# Side-chain replacements in a minibinder against a moth odorant-binding protein

The starting design is a 79-residue minibinder that lays its second and third helices against a largely helical surface of general odorant-binding protein 1 from Heliothis virescens. Every structure and binding effect described here is computed, not measured.

Target sequence: DVNVMKDVTLGFGQALDKCREESQLTEEKMEEFFHFWRDDFKFEHRELGCAIQCMSRHFNLLTDSSRMHHDNTEKFIQSFPNGEVLARQMVELIHSCEKQFDHEEDHCWRISHLADCFKSSCVQRGIAPSMELMMTEFIMEAEAR

Starting binder sequence: NLKYFLDKIKEKFLNPEKEFSEEDLKKEIKRLARALRKYIKANEDKLTEEDYKEIVKVLVKVFEKNQSTILKLPFFPNA

Predicted complex (target, then binder):
């Protein structure tokens, strides 16, 4: 169900405005980041990884060693509608991807590589939202409630 | 009906008589979001899968034309 990942993406993205200053994101780089789910999206800027690190910390998704926290990440995903269905699978994919980049010492690049791997795994398993779905959600979320 | 609703969106955002200032465009995007949520809620039992596909097509075009402004709006004003 692509709606779980759509909701997780939008929810995680709530921290972006707080993290853009800390990670030194320019408007151009921030706009690129909203295209994360496009097939041709690439992490070409370290600042995007730094933003993901900051956002992950905002939601307590990191351990003291800046690795993905198993229980907290699972609980985060479970907090979204129907998230319990996919939470375990998503956390397992995150850990599988994280292990592939243990050698990367730069935490911003490491988490960006993790995110890219996770995206590809989600696409392969049919749980990634289409970019069209994300575009409509970005418009519909424009109104303050 | 849906066609009329979508045609008004297209006319306003895709073929505007005059380009919006950035501030006016932000206001109109917020109005669009509110109007769209109200329309979908009021018609959810009548809207078909094909209808939702048409809505998506129009919104993708609006997003692509106005991306830089849309992405500057706060997405999740705090609960």
């Amino acid at each position: 169900d692509v709606n779980v990942m759509k909701d997780v993406t939008l929810g995680f993205g709530q921290a972006l405005d707080k993290c853009r200053e800390e990670s030194q994101l320019t408007e151009e780089k921030m706009e690129e980041f909203f295209h994360f789910w496009r097939d041709d999206f690439k992490f070409e800027h370290r600042e995007l990884g730094c933003a993901i690190q900051c956002m992950s910390r905002h939601f307590n998704l990191l351990t003291d060693s800046s690795r993905m926290h198993h229980d907290n990440t699972e609980k985060f995903i479970q907090s979204f509608p129907n998230g319990e269905v996919l939470a375990r699978q998503m956390v397992e994919l995150i850990h599988s991807c994280e292990k592939q980049f243990d050698h990367e010492e730069d935490h911003c690049w490491r988490i960006s590589h993790l995110a890219d791997c996770f995206k590809s795994s989600c696409v392969q398993r049919g749980i990634a939202p289409s970019m069209e779905l994300m575009m409509t959600e970005f418009i519909m979320e424009a109104e303050a409630r | 009906n849906l066609k009329y609703f979508l045609d008004k969106i297209k006319e306003k955002f895709l073929n505007p008589e005059k380009e919006f200032s950035e501030e006016d465009l932000k206001k109109e995007i917020k109005r669009l979001a509110r109007a769209l949520r109200k329309y979908i809620k009021a018609n959810e039992d009548k809207l078909t899968e094909e209808d939702y596909k048409e809505i998506v097509k129009v919104l993708v075009k609006v997003f692509e034309k106005n991306q830089s402004t849309i992405l500057k709006l706060p997405f999740f004003p705090n609960a």

Binder Leu32, Ala33, Leu36, Val56, Leu59, Val60, Val62, Phe63 and Ile70 cover the target helix that carries Met135, Thr136, Phe138, Ile139 and Met140. Binder Leu71 and Phe75 reach target Phe34, while binder Arg34 and Arg37 form salt bridges with target Glu143 and Glu141, respectively.

## Variant 1: Gly67 and Ile76

This variant has glycine in place of Gln67, which hydrogen-bonds to target His35, and isoleucine in place of Phe76, a loop residue against target Leu10, Gly13 and Gln14. The predicted effect is negative. Gly67 makes no lasting contact, and Ile76 meets target Leu10, Glu141 and Arg145. The lost hydrogen bond, glycine's flexibility and the altered loop packing may all contribute.

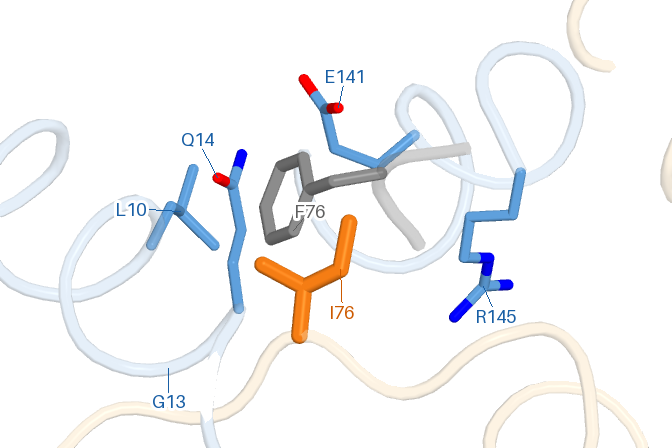
Isoleucine (orange) in place of Phe76 (gray, superposed), with target Leu10, Gln14, Glu141 and Arg145 (blue). Throughout, dashed lines are the polar contacts of just the one model drawn; the description keeps to bonds found in a majority of the models.

## Variant 2: Ile62, Leu63 and Ile76

Isoleucine in place of Phe76 now accompanies isoleucine in place of Val62 and leucine in place of Phe63, two third-helix residues touching target Ile139. The variant comes out far behind in the prediction. It has no reliable placement, perhaps because reshaping adjacent central side chains spoils their fit.

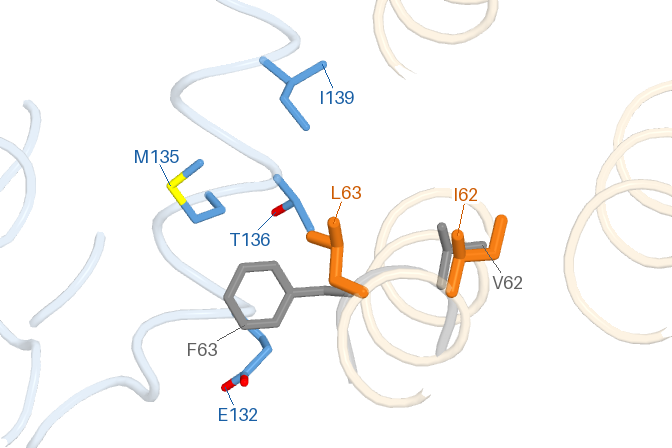
Ile62 and Leu63 superposed on Val62 and Phe63, with target Met135, Thr136 and Ile139.

## Variant 3: Tyr20 and Leu76

The binder takes tyrosine in place of Phe20, a loop residue outside the interface, and leucine in place of Phe76, beside target Leu10, Gly13 and Gln14. The prediction is essentially unchanged, and neither is kept. Leu76 moves to target Phe34 and Phe138, apparently trading one patch for another.

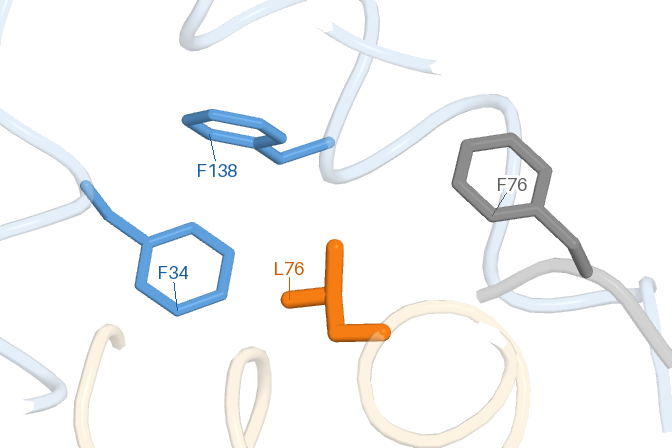
Leu76 superposed on Phe76, with target Phe34 and Phe138.

## Variant 4: Tyr34, His37 and Leu70

Tyrosine in place of Arg34 and histidine in place of Arg37 alter both salt-bridging residues, and leucine in place of Ile70 alters a contact with target Ile139. The predicted effect is strongly negative. No dependable pose emerges; removing positive charge opposite the target's glutamates is one plausible cause.

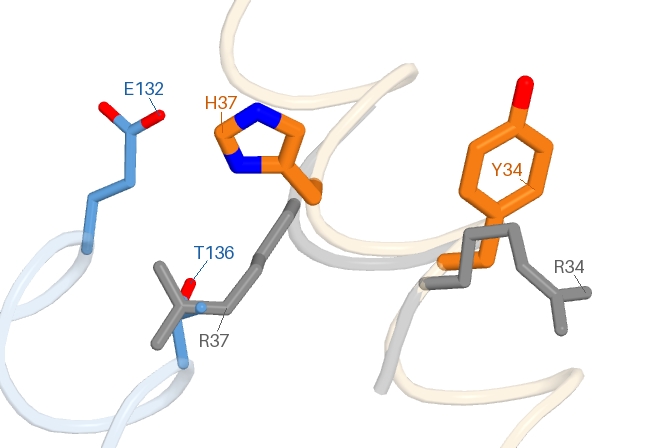
Tyr34 and His37 superposed on the binder's arginines, with target Glu132 and Thr136.

## Variant 5: Glu61, Phe73 and Ile76

Here glutamate stands in place of Lys61, which lacks a steady partner, phenylalanine in place of Leu73, which grazes target Ala142, and isoleucine in place of the loop's Phe76. The combination comes out behind in the prediction. Phe73 rests on target Ala142 and Arg145, while Ile76 meets target Asp17 and hydrogen-bonds through its backbone to Arg145. These gains may not offset binder Leu32 leaving target Ile139 and binder Arg37 losing its salt bridge.

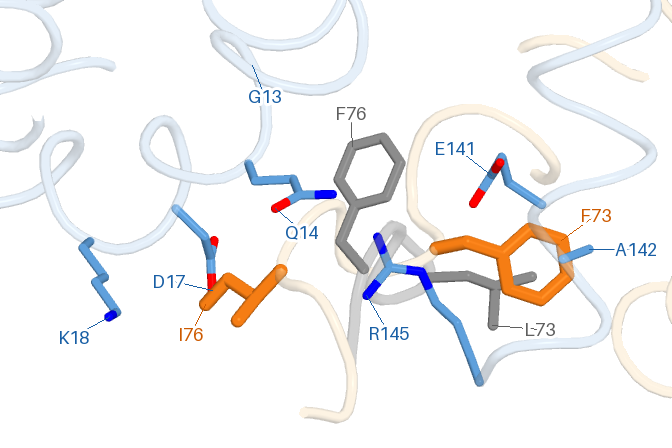
Phe73 and Ile76 in place of Leu73 and Phe76, with target Asp17, Ala142 and Arg145.

## Variant 6: Arg33 and Asn72

The replacements are arginine in place of Ala33, which sits against target Met140 and Glu143, and asparagine in place of Lys72, which brushes target Glu27. In the prediction this pair falls far behind. The binder's position becomes uncertain, possibly because arginine cannot fit where alanine does.

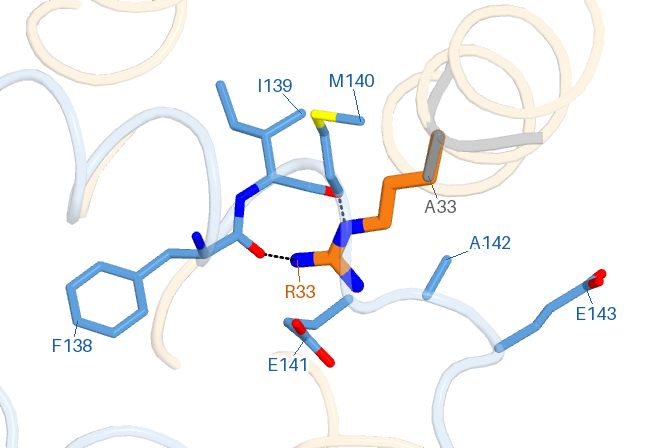
Arginine in place of Ala33, with target residues Phe138 through Glu143.

## Variant 7: Glu72 and Glu75

Glutamate goes in place of both Lys72, near target Glu27, and Phe75, which contacts target Phe34, Phe138 and Glu141. A large negative effect is predicted. No convincing pose remains, and the likely costs are lost aromatic packing and added negative charge near an acidic surface.

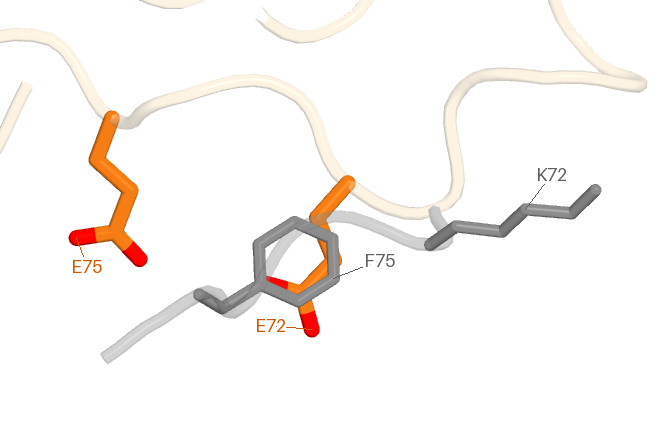
Glu72 and Glu75 superposed on Lys72 and Phe75, with no target residue close enough to draw.

## Variant 8: Leu60 and Leu67

Leucine appears in place of both Val60, which touches target Glu132 and Met135, and Gln67, the partner of target His35. The prediction puts this variant far behind. Its contacts cannot be assigned reliably, though crowding at position 60 or loss of the hydrogen bond could be responsible.

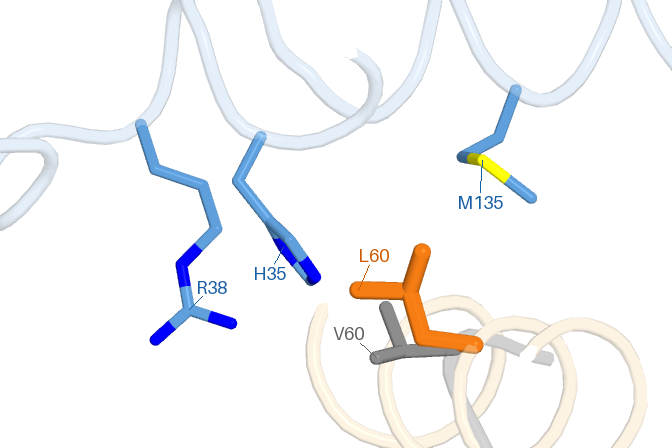
Leu60 superposed on Val60, with target His35, Arg38 and Met135.

## Variant 9: Tyr63 and Leu76

This variant has tyrosine in place of Phe63, which lies on target Met135, Phe138 and Ile139, and leucine in place of Phe76, beside target Leu10, Gly13 and Gln14. The predicted effect is strongly positive, and it succeeds the starting design as the running best.

Tyr63 retains packing on target Met135 and Phe138 and takes over the hydrogen bond to target His35 from binder Gln67. Leu76 only skims the surface. Tyrosine plausibly suits a nonpolar patch with a polar rim, but its contribution is not separated from that of Leu76.

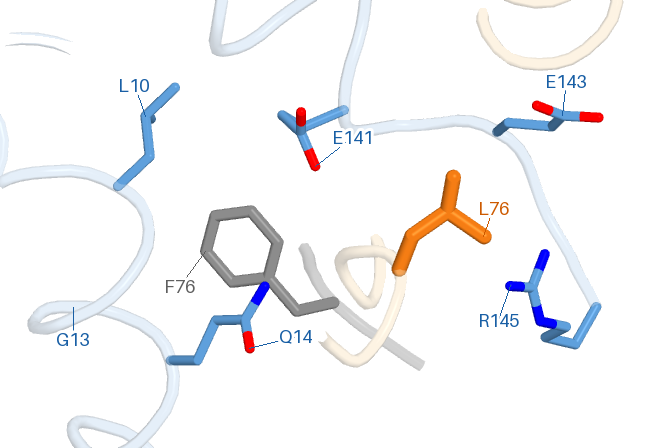
Leucine in place of Phe76, with target Leu10, Gln14, Glu141 and Arg145.

## Variant 10: Met63, Arg75 and Asp78

Methionine in place of Tyr63 and arginine in place of Phe75 change two rings touching target Phe138, alongside aspartate in place of Asn78, a loop residue without steady contact. The variant comes out far behind in the prediction. It finds no settled pose, consistent with a need for aromatic packing here.

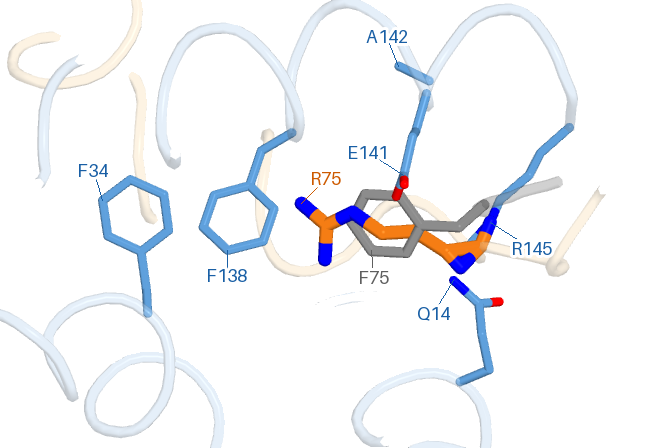
Arginine in place of Phe75, with target Phe34, Phe138 and Glu141.

## Variant 11: Lys34 and Val74

The binder receives lysine in place of Arg34, salt-bridged to target Glu143, and valine in place of Pro74, which lightly touches target Glu141 through Glu143. It comes out ahead in the prediction, and both replacements are carried forward.

The pose shifts: Val74 packs against target Glu141 and Ala142, while Lys34 hardly reaches target Glu143. Binder Lys30 gains a hydrogen bond to the backbone of target Arg145, and binder Ser68 one to target Glu31. Removing proline's backbone constraint may let the end of the third helix settle, although the lysine could also matter.

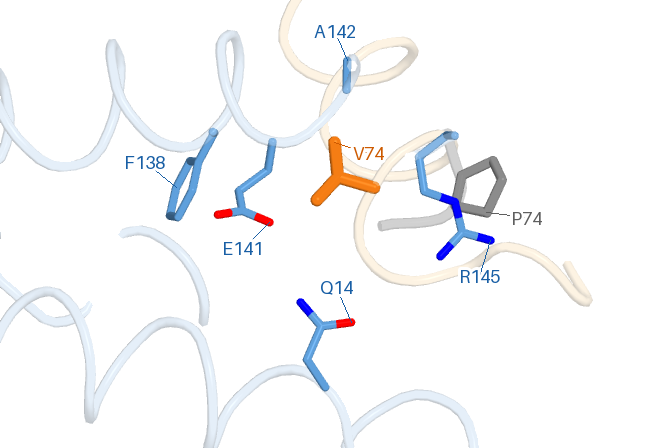
Valine in place of Pro74, with target Phe138, Glu141, Ala142 and Arg145.

## Variant 12: Leu40, Phe63 and Ile73

This variant combines leucine in place of Ile40, at the edge of target Met140, phenylalanine in place of Tyr63, bonded to target His35, and isoleucine in place of Leu73, on target Ala142 and Arg145. The predicted effect is about neutral, and the running best stands.

Leu40 engages target Met140, and Ile73 keeps the same partners. Phe63 cannot make tyrosine's hydrogen bond, but binder Gln67 resumes bonding to target His35. That compensation may explain why the hydroxyl is dispensable here.

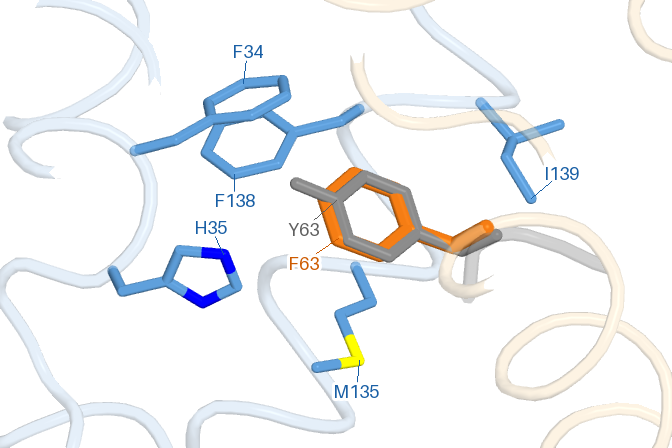
Phenylalanine in place of Tyr63, with target Phe34, His35, Met135, Phe138 and Ile139.

## Variant 13: Val40, Ile73 and Ser79

Isoleucine in place of Leu73 recurs with valine in place of Ile40, near target Met140, and serine in place of Ala79, which grazes target Arg20 and Glu27. The predicted effect is slightly positive, and all three are kept. Ile73 still covers target Ala142 and Arg145, while Val40 and Ser79 make little or no contact. Small packing gains and losses elsewhere offer no clear explanation.

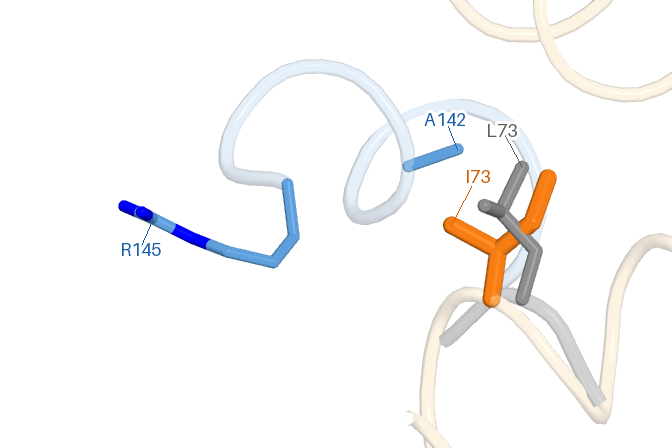
Isoleucine in place of Leu73, with target Ala142 and Arg145.

## Variant 14: Glu46 and Asp57

Glutamate in place of Lys46 and aspartate in place of Lys57 reverse two charges that have no steady target partner. The variant comes out level in the prediction and is set aside. Neither new residue engages the target, which probably explains the tolerance.

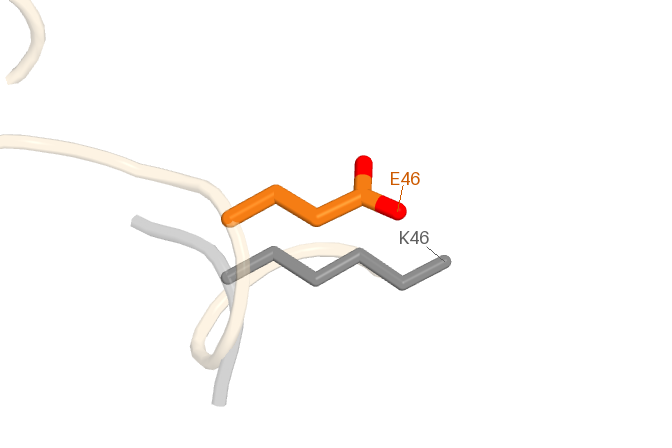
Glutamate in place of Lys46, with no target residue close enough to draw.

## Variant 15: Glu36 and Asn75

The replacements are glutamate in place of Leu36, on target Met140, and asparagine in place of Phe75, now against target Leu10, Gly13, Phe34 and Phe138. Their predicted effect is negative. Glu36 still touches target Met140, but Asn75 reaches only target Met30 and Phe34. Polar side chains are probably poorer partners for these nonpolar surfaces.

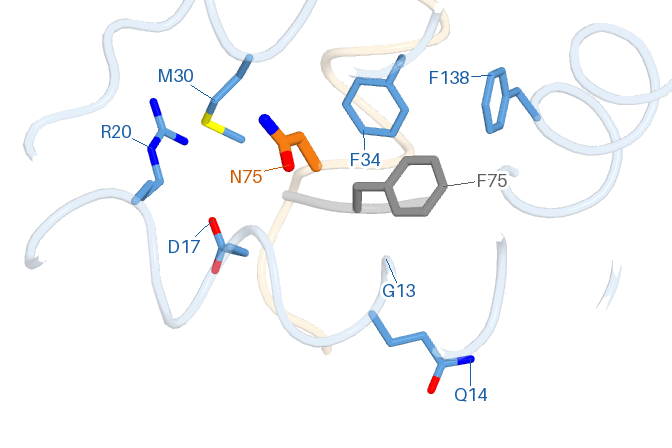
Asparagine in place of Phe75, with target Gly13, Met30, Phe34 and Phe138.

## Variant 16: Thr67 and Arg78

Threonine goes in place of Gln67, now only brushing target Glu31 and His35, and arginine in place of Asn78, marginally touching target Asp17. The prediction hardly moves, and neither is retained. Thr67 stays peripheral, while Arg78 forms a salt bridge and hydrogen bonds with target Asp17. Repulsion from nearby target Arg20 may cancel that gain.

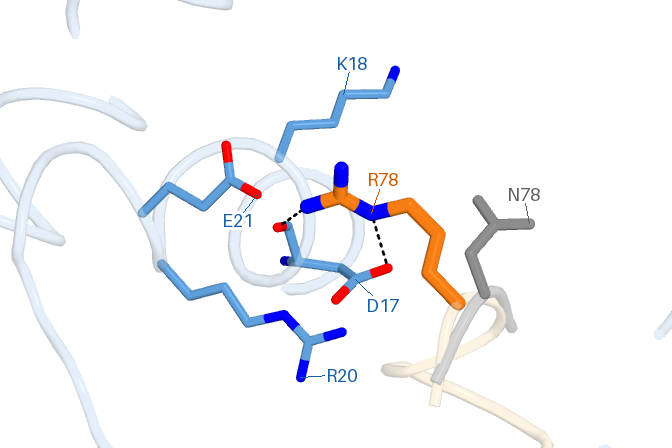
Arginine in place of Asn78, with target Asp17, Lys18, Arg20 and Glu21.

## Variant 17: Arg34, Val36 and Ala40

The second helix takes arginine in place of Lys34, on target Glu143, valine in place of Leu36, on target Met140, and alanine in place of Val40, which has no steady contact. The variant ties with the running best in the prediction and is not adopted. Arg34 and Val36 keep the same partners and Ala40 has none, suggesting some latitude in size.

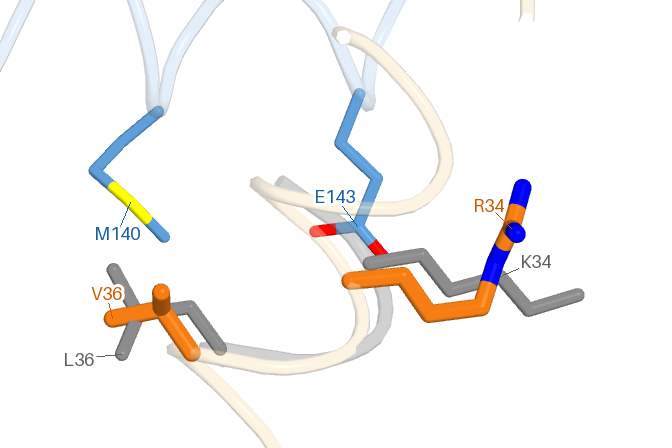
Arg34 and Val36 in place of Lys34 and Leu36, with target Met140 and Glu143.

## The resulting design

The overall best is variant 13, which comes out far ahead of the start in the prediction and has a confidently modelled interface. It carries Lys34, Val40, Tyr63, Ile73, Val74, Leu76 and Ser79.

Final binder sequence: NLKYFLDKIKEKFLNPEKEFSEEDLKKEIKRLAKALRKYVKANEDKLTEEDYKEIVKVLVKVYEKNQSTILKIVFLPNS

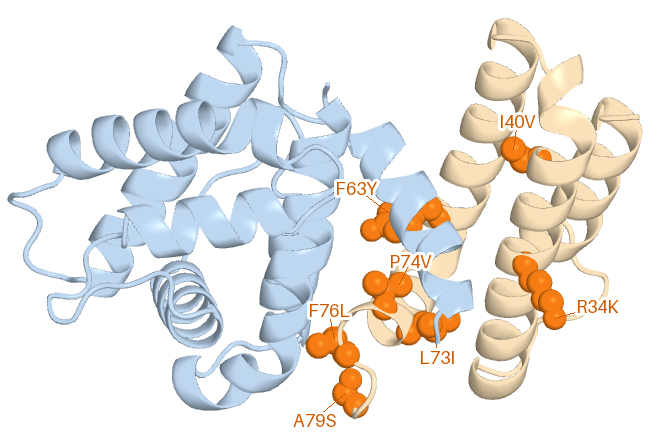
The final complex, with the target pale blue, the binder pale orange and side chains that differ from the start as orange spheres.

## What the predictions favor

The predictions favor a nonpolar binder face over target Met135 through Met140, built from aliphatic residues at positions 32, 36, 56, 59, 60, 62 and 70 and a small one at 33. Binder Leu71 and an aromatic residue at 75 extend it onto target Phe34 and Phe138. Position 63 also favors a ring, with either Tyr63 or Gln67 hydrogen-bonding to target His35. The clearest gains come from pairs: Tyr63 with Leu76, and Lys34 with Val74.

At the rim, the favored design sets binder Lys34 and Arg37 against target Glu143, with hydrogen bonds from binder Lys30 and Ser68. Binder positions 40, 46 and 57 appear tolerant, and an added salt bridge need not improve predicted binding.

Because replacements are always tested together, the cautions are inferences. The predictions disfavor polar or charged residues at 75, nonaromatic residues at 63, added bulk at 33 or 60, removal of both positive charges at 34 and 37, and isoleucine at 76.